The target is a bacterial protein with a cupin type-2 domain. Its binding site combines hydrophobic side chains on β-strands with neighbouring loops that carry aromatic and acidic residues. The binder is a helical miniprotein of 69 residues. Every structure and binding effect described here is a computed prediction, not a measurement.

Target sequence: MTAPAPPAGGNLFDGCPGTGEGEHFETLFANPALRIERIVSHGHPSPAGFWYDQDDDEWVILMAGRAELAFADGRTLALQAGDWVSLPAHCRHRVESVSADAVWLAVHCCAGGGKP

Starting binder: GLSARQIRRLWKEAAKEPTEFEEAYDALIRYLRENGYTEYLARVEEIRRSPSRGSYREIMRIIRIVINA

Backbone model:
């Protein structure tokens, strides 16, 4: 019988890719119930007119930088490092602005989400 | 139907207005179906139902792949 594999780990700020054409996404953990990813924005907001409208619940924290989220009702939410947002399923949103150094940790949960 | 390069242009232009994304999705889906890209077709249809952060980039990646095929 072989020994179990050692635990995996890392630092969220290590290995961040350089600037590119858009945000960079790296899955850090996934199973059928949830997915955790790092997002490195490189100052790239959402494409104009492109709204997110997700089946899954999302919890996201801004770990570095600054950002502004926009919602379908016209509200915006300014974020600085340490701020988190709970985005229930089908809460339409987009990234209105984001700093070049922004790094996020997002958790997507595939259980039931918000009700219609 | 549109070529893969014309679809790429349509998707880049659609980022300016939401109604153009509907036409952009229709064109891409038709192209993938007609050319037998079954797995990409299923993925794009999933994205259309539940667009998320990174969806636009994933669409553009799929388009780039089929241009080079």
């Amino acid at each position: 019988m072989t020994a179990p594999a050692p635990p995996a780990g890392g630092n969220l700020f290590d290995g961040c890719p350089g600037t590119g054409e858009g945000e960079h996404f790296e899955t850090l953990f996934a199973n059928p119930a949830l997915r955790i990813e790092r997002i490195v924005s490189h100052g790239h907001p959402s494409p104009a007119g492109f709204w997110y409208d997700q089946d899954d619940d999302e919890w996201v924290i801004l770990m570095a930088g600054r950002a502004e989220l926009a919602f379908a009702d016209g509200r915006t939410l300014a974020l600085q490092a340490g701020d988190w947002v709970s985005l229930p399923a089908h809460c339409r949103h987009r990234v209105e602005s984001v700093s070049a150094d922004a790094v996020w940790l997002a958790v997507h949960c595939c259980a039931g989400g918000g009700k219609p | 139907g549109l070529s893969a390069r014309q679809i790429r242009r349509l998707w880049k232009e659609a980022a300016k207005e939401p109604t153009e994304f509907e036409e952009a999705y229709d064109a891409l889906i038709r192209y993938l179906r007609e050319n037998g890209y079954t797995e990409y077709l299923a993925r794009v249809e999933e994205i259309r139902r539940s667009p998320s952060r990174g969806s636009y980039r994933e669409i553009m990646r799929i388009i780039r792949i089929v241009i080079n095929a």

Each variant makes one replacement in the reference, the best design so far, and is compared with it. The starting binder is the first reference.

## Arginine 53 to tyrosine

Problem: Arg53, in a binder loop, forms a salt bridge with the target's Glu23 and lies against its Phe25, Ile39, Tyr52, Val95 and Trp104. How does tyrosine fare here?

Solution: Predicted affinity is far lower, and the variant has no reliable placement on the target. A ring might suit the hydrophobic neighbours, but it probably cannot replace arginine's flexible reach and positive charge.

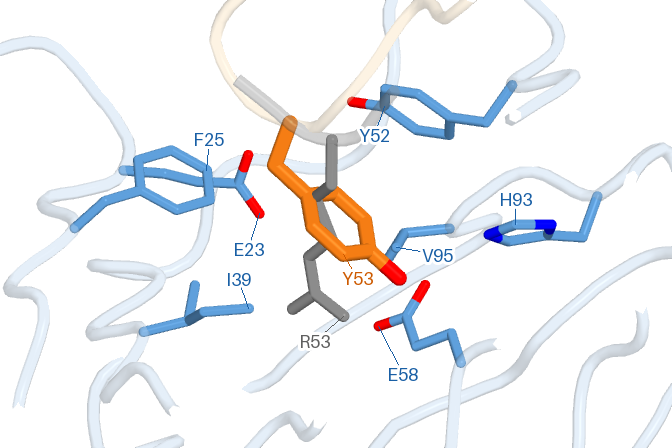
Arginine 53 (gray) to tyrosine (orange), with target residues in blue, including Glu23, Phe25 and Tyr52. In every panel, a dashed line is a polar contact in that particular model; some don't hold up in repeat predictions, and the text doesn't count them.

## Arginine 53 to phenylalanine

Problem: Apart from Glu23, the target residues around the binder's Arg53 are largely nonpolar. What happens with phenylalanine, a ring with no hydroxyl?

Solution: The modelled interaction gets much weaker. No dependable binding geometry emerges, which suggests that tyrosine's hydroxyl is not the main difficulty.

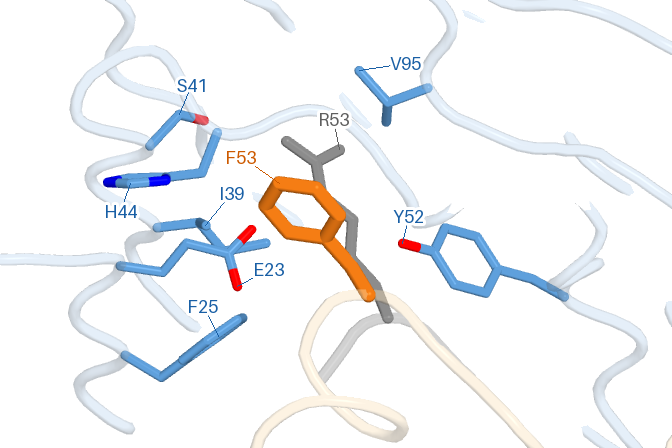
Arginine 53 to phenylalanine, with the target's Glu23, Phe25, Ile39 and Tyr52.

## Proline 51 to asparagine

Problem: Pro51, in the same binder loop, rests on the target's Phe50 and Asp53 and shares a backbone hydrogen bond with Asp53. What does asparagine do in its place?

Solution: The replacement is predicted to be strongly deleterious, and the binder's position becomes uncertain. Proline's ring probably both supplies a nonpolar surface for Phe50 and holds the backbone in shape for the hydrogen bond.

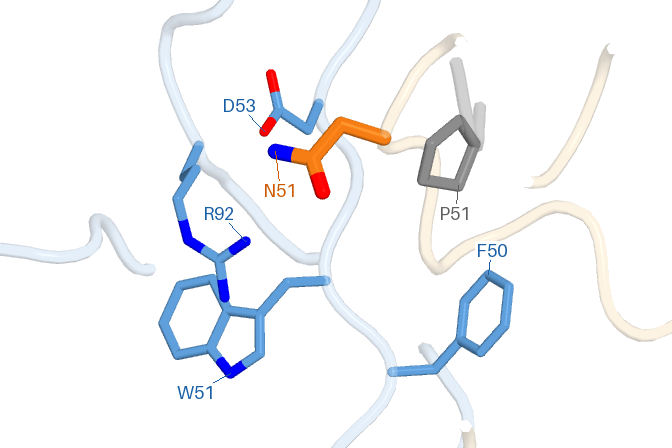
Proline 51 to asparagine, overlaid on the reference pose, with the target's Phe50, Trp51 and Asp53.

## Serine 55 to tyrosine

Problem: Ser55, in the binder's helix 4, touches the target's Phe50. How does tyrosine compare beside that ring?

Solution: Predicted affinity is much lower, with no trustworthy arrangement of the complex. The likely cause is crowding, since a gap that fits serine may not admit an aromatic ring.

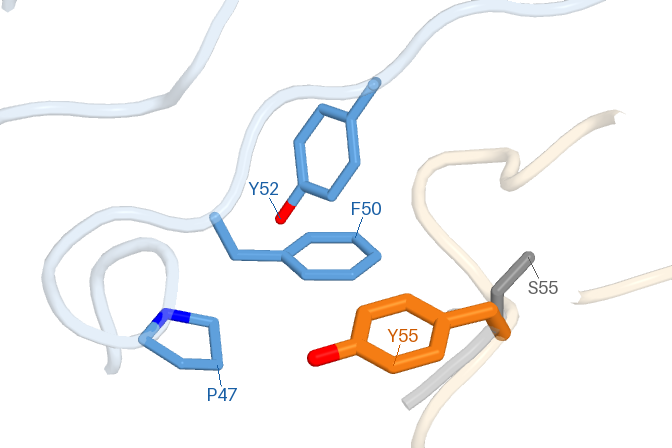
Serine 55 to tyrosine, with the target's Pro47, Phe50 and Tyr52.

## Arginine 53 to leucine

Problem: The binder's Arg53 has aliphatic partners in the target's Ile39 and Val95. What follows if it becomes leucine, which resembles them?

Solution: The modelled interaction gets far weaker, and the new contacts cannot be assigned. Leucine is shorter, branched and uncharged, so it presumably gives up both reach and the attraction to the target's Glu23.

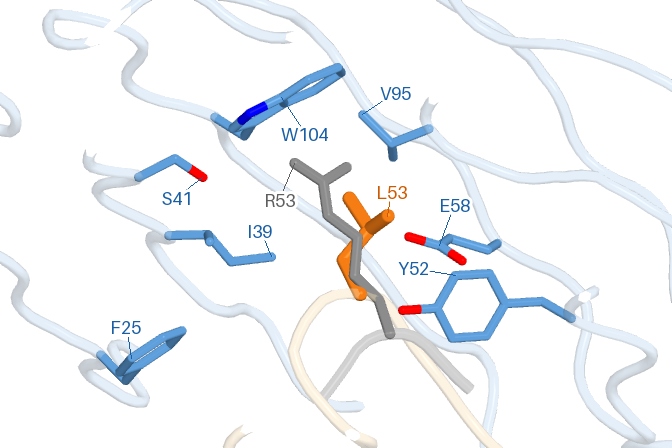
Arginine 53 to leucine, with the target's Phe25, Ile39, Val95 and Trp104.

## Arginine 53 to proline

Problem: Arg53 extends from the binder's loop to the target's Glu23 and strands. What is the effect of proline, which restricts a loop's motion?

Solution: Proline is predicted to be highly deleterious, and the variant finds no convincing fit. Its compact, neutral ring probably cannot span arginine's contacts and may also distort the loop.

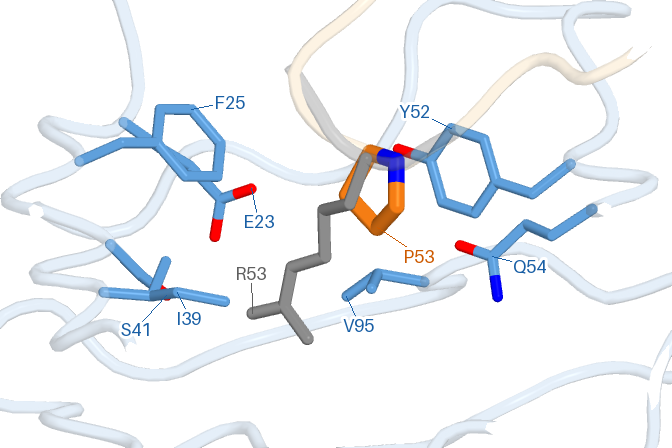
Arginine 53 to proline, overlaid on the reference pose, with the target's Glu23, Phe25 and Tyr52.

## Serine 50 to asparagine

Problem: The binder's loop residue Ser50 sits against the target's Asp55 and hydrogen-bonds to its backbone. What changes with asparagine's longer polar side chain?

Solution: Predicted affinity is about the same, so the reference keeps serine. Asn50 preserves those contacts and adds a hydrogen bond to the Asp55 side chain, while the binder's Glu46 comes near the same negative charge. Gain and repulsion may cancel, or both may be small.

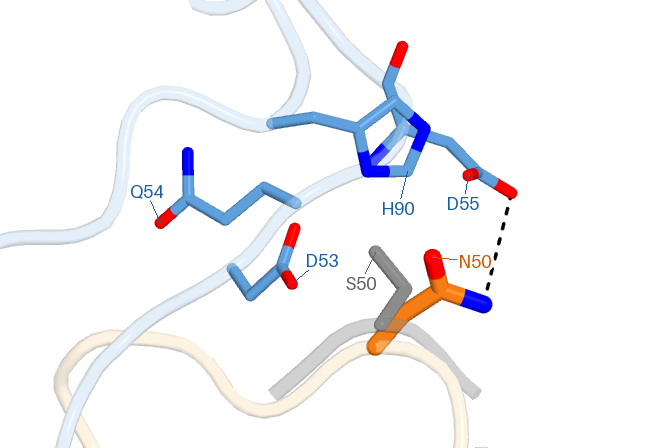
Serine 50 to asparagine, with the target's Asp53, Gln54 and Asp55.

## Arginine 53 to aspartate

Problem: The binder's Arg53 pairs with the target's Glu23 beside a hydrophobic patch. How does the site respond to aspartate?

Solution: The modelled interaction gets much weaker, leaving the complex poorly defined. A short, negative side chain probably covers little of the patch and may repel Glu23.

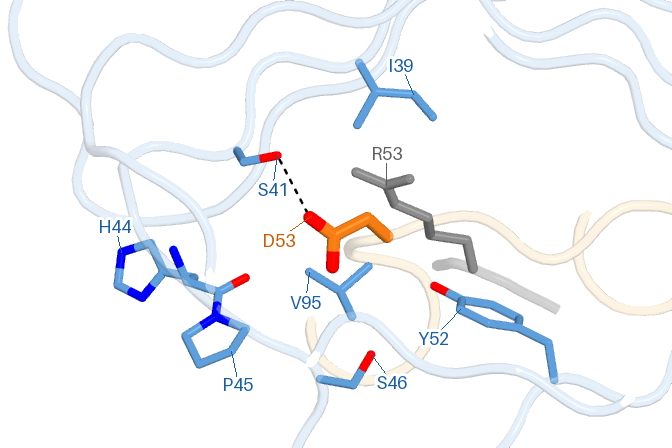
Arginine 53 to aspartate, with the target's Ile39, Ser41, Tyr52 and Val95.

## Arginine 57 to glutamine

Problem: Arg57, in the binder's helix 4, hydrogen-bonds to the backbone of the target's Glu23. What happens with the shorter, uncharged glutamine?

Solution: Predicted affinity is higher, and this variant becomes the reference. Gln57 keeps the hydrogen bond and also settles against the target's Gly22 and Glu23. Bonding to a backbone requires no charge, and the shorter side chain seems to fit this loop more closely.

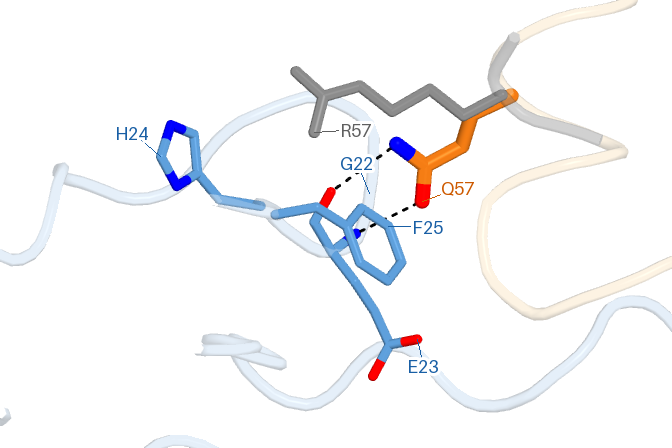
Arginine 57 to glutamine, with the target's Gly22, Glu23, His24 and Phe25.

## Arginine 64 to lysine

Problem: In the new reference, Arg64 of the binder's helix 4 forms a salt bridge with the target's Glu21. How does lysine, also positive, compare?

Solution: The replacement is predicted to be neutral, and arginine stays. Lys64 makes no lasting contact with the target, so this peripheral salt bridge apparently contributes little.

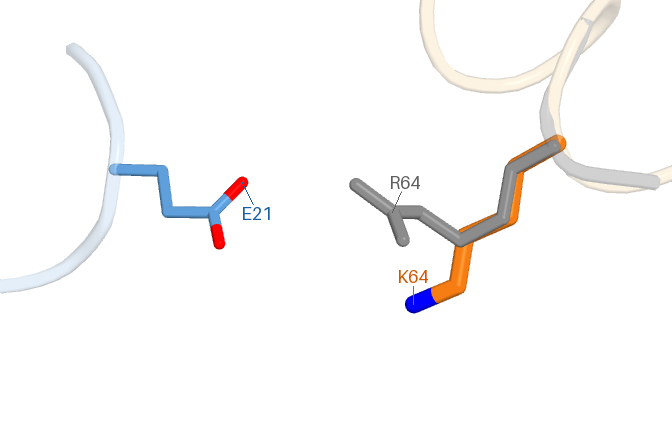
Arginine 64 to lysine, with the target's Glu21.

## Arginine 53 to methionine

Problem: The binder's Arg53 lays a long chain across the target's hydrophobic residues while pairing with Glu23. How does methionine, flexible and unbranched but neutral, perform?

Solution: Predicted affinity is far lower. Met53 still meets the target's Phe25, Ile39 and Tyr52, but loses Val95, Trp104 and the Glu23 salt bridge. The binder's Arg64 also parts from the target's Glu21. Partial hydrophobic coverage appears insufficient, although this variant cannot separate lost charge from lost packing.

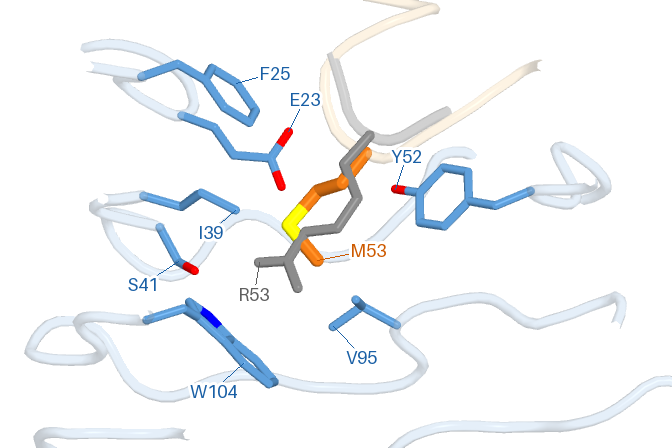
Arginine 53 to methionine, with the target's Glu23, Phe25, Ile39, Tyr52 and Trp104.

## Arginine 64 to glutamine

Problem: The binder's Arg64 pairs with the target's Glu21. What if glutamine keeps the position polar but removes its charge?

Solution: The modelled interaction is essentially unchanged, and the reference stands. Gln64 has no steady partner on the target, which again suggests that the bridge is dispensable.

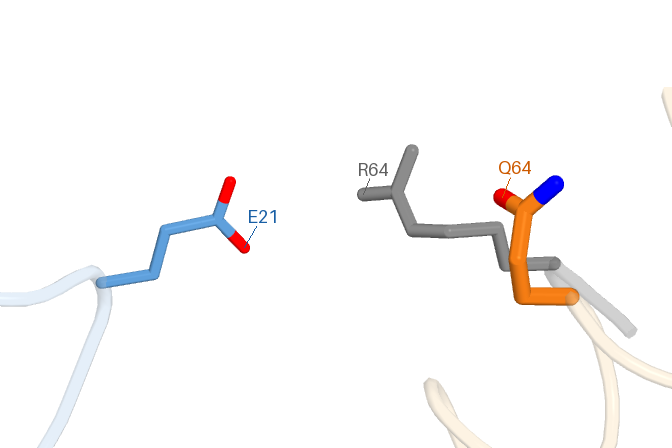
Arginine 64 to glutamine, with the target's Glu21.

## Proline 18 to glycine

Problem: Pro18, in the loop after the binder's helix 1, only grazes the target's Ala48 and Gly49 in the reference. What comes of exchanging rigid proline for flexible glycine?

Solution: The replacement is predicted to be beneficial and is carried forward. Gly18 brushes the same residues just as lightly, so the contacts do not explain the gain. A freer backbone may let the loop relax.

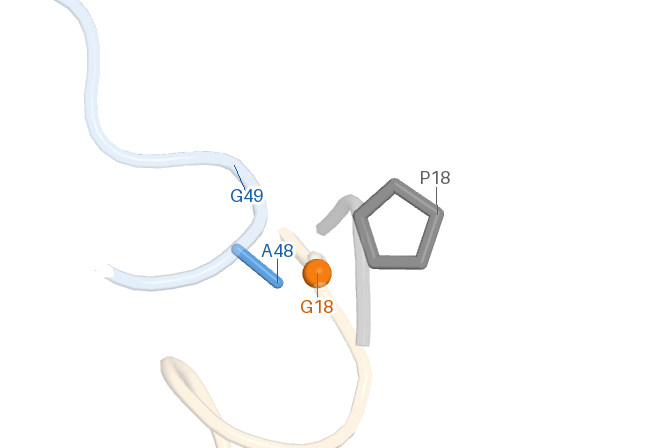
Proline 18 to glycine, with the target's Ala48 and Gly49.

## Serine 50 to asparagine, in a new setting

Problem: With Gly18 and Gln57 in place, the binder's Ser50 still touches the target's Asp55 and bonds to its backbone. How does asparagine fare now?

Solution: Predicted affinity again hardly moves, and serine remains. Asn50 keeps these contacts and adds the side-chain bond to Asp55, while the binder's Arg53 gains a hydrogen bond to the target's Ser41. Such bonds may do little more than replace bonds to water.

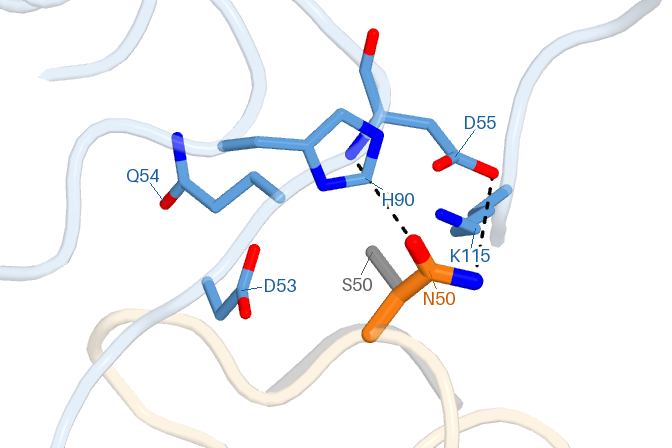
Serine 50 to asparagine, with the target's Gln54, Asp55, His90 and Lys115.

## Phenylalanine 21 to tyrosine

Problem: Phe21, in the binder's helix 2, lies against the target's Gly49 and Phe50. What is the effect of tyrosine's added hydroxyl?

Solution: The modelled interaction gets stronger, making this variant the reference. Tyr21 retains the ring contacts and hydrogen-bonds to the backbone of the target's Ala48. The ring probably holds the hydroxyl ready for that bond, so little rearrangement is needed.

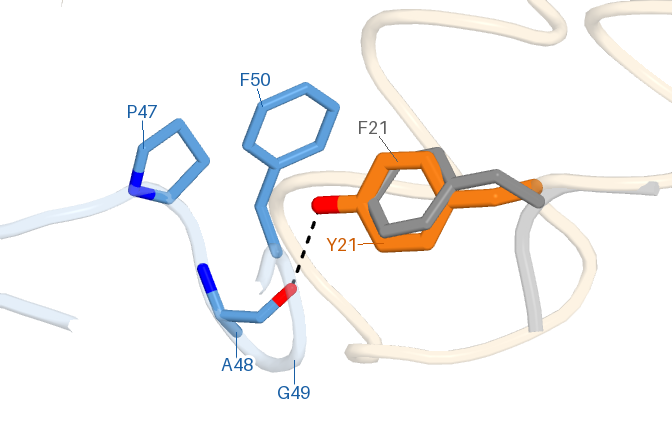
Phenylalanine 21 to tyrosine, with the target's Pro47, Ala48, Gly49 and Phe50.

## Proline 51 to valine

Problem: The binder's Pro51 contacts the target's Phe50 and pairs backbone to backbone with Asp53. How does valine, nonpolar and similar in size, compare?

Solution: Valine is predicted to be strongly deleterious, with no clear binding mode. Since polar asparagine and nonpolar valine both fare badly, proline's ring shape and backbone constraint probably matter more than hydrophobicity alone.

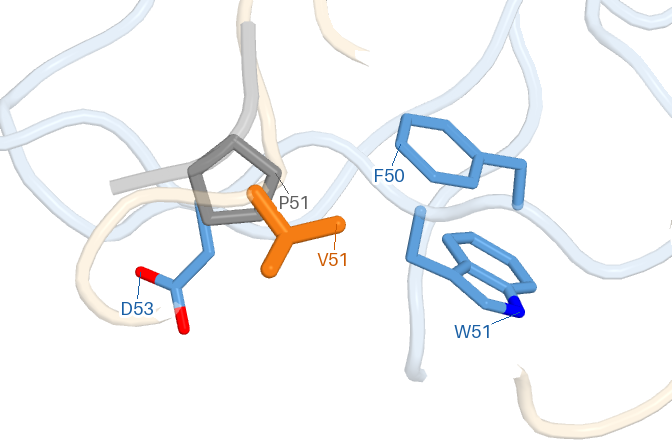
Proline 51 to valine, overlaid on the reference pose, with the target's Phe50, Trp51 and Asp53.

## Arginine 53 to serine

Problem: The binder's Arg53 still engages the target's Glu23 and the hydrophobic patch. What does a small, polar serine do there?

Solution: Predicted affinity is much lower, and the binder cannot be placed reliably. Serine is unlikely to clash, so the loss of arginine's own interactions is the probable cause.

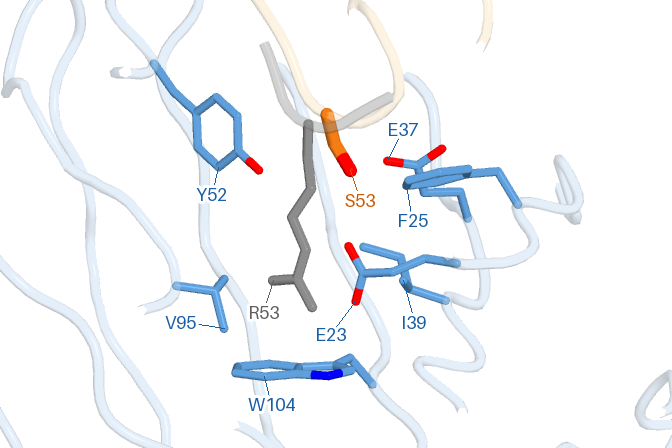
Arginine 53 to serine, overlaid on the reference pose, with the target's Glu23, Phe25, Tyr52 and Trp104.

## What this target wants from a binder

The best design of the series combines proline 18 to glycine, phenylalanine 21 to tyrosine and arginine 57 to glutamine. Its predicted affinity is far higher than the starting binder's, and its interface is modelled with confidence.

Final binder: GLSARQIRRLWKEAAKEGTEYEEAYDALIRYLRENGYTEYLARVEEIRRSPSRGSYQEIMRIIRIVINA

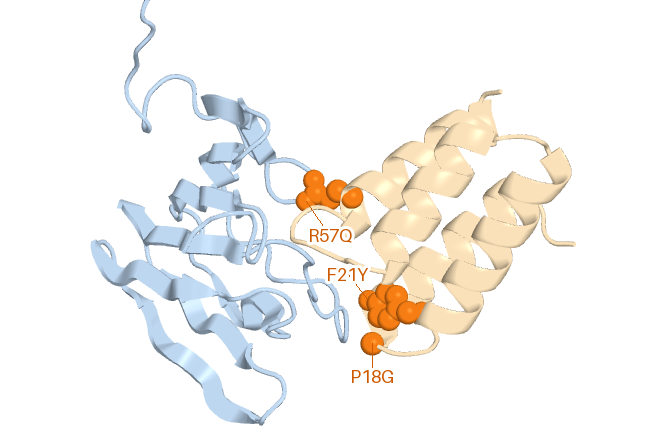
The final complex, with the target pale blue, the binder pale orange and the side chains that differ from the start as orange spheres.

The predictions favor a binder anchored by Arg53, whose long, positive side chain pairs with the target's Glu23 while covering Phe25, Ile39, Tyr52, Val95 and Trp104. They also favor proline at binder position 51 and a small residue at 55, both against the target's Phe50, although tyrosine is the only alternative tried at 55. The binder's Ala15, Ser52 and Tyr56 make further contacts whose importance is untested.

Around this core, the favored side chains combine close packing with a hydrogen bond to the target's backbone: tyrosine at 21 for Ala48 and glutamine at 57 for Glu23. Glycine is preferred to proline at 18. Binder position 50 accepts serine or asparagine, and 64 accepts arginine, lysine or glutamine.

The predictions argue against bulk at 55, against giving up Pro51, and against trading Arg53 for an aromatic, aliphatic, acidic or small polar residue, however hydrophobic its surroundings look.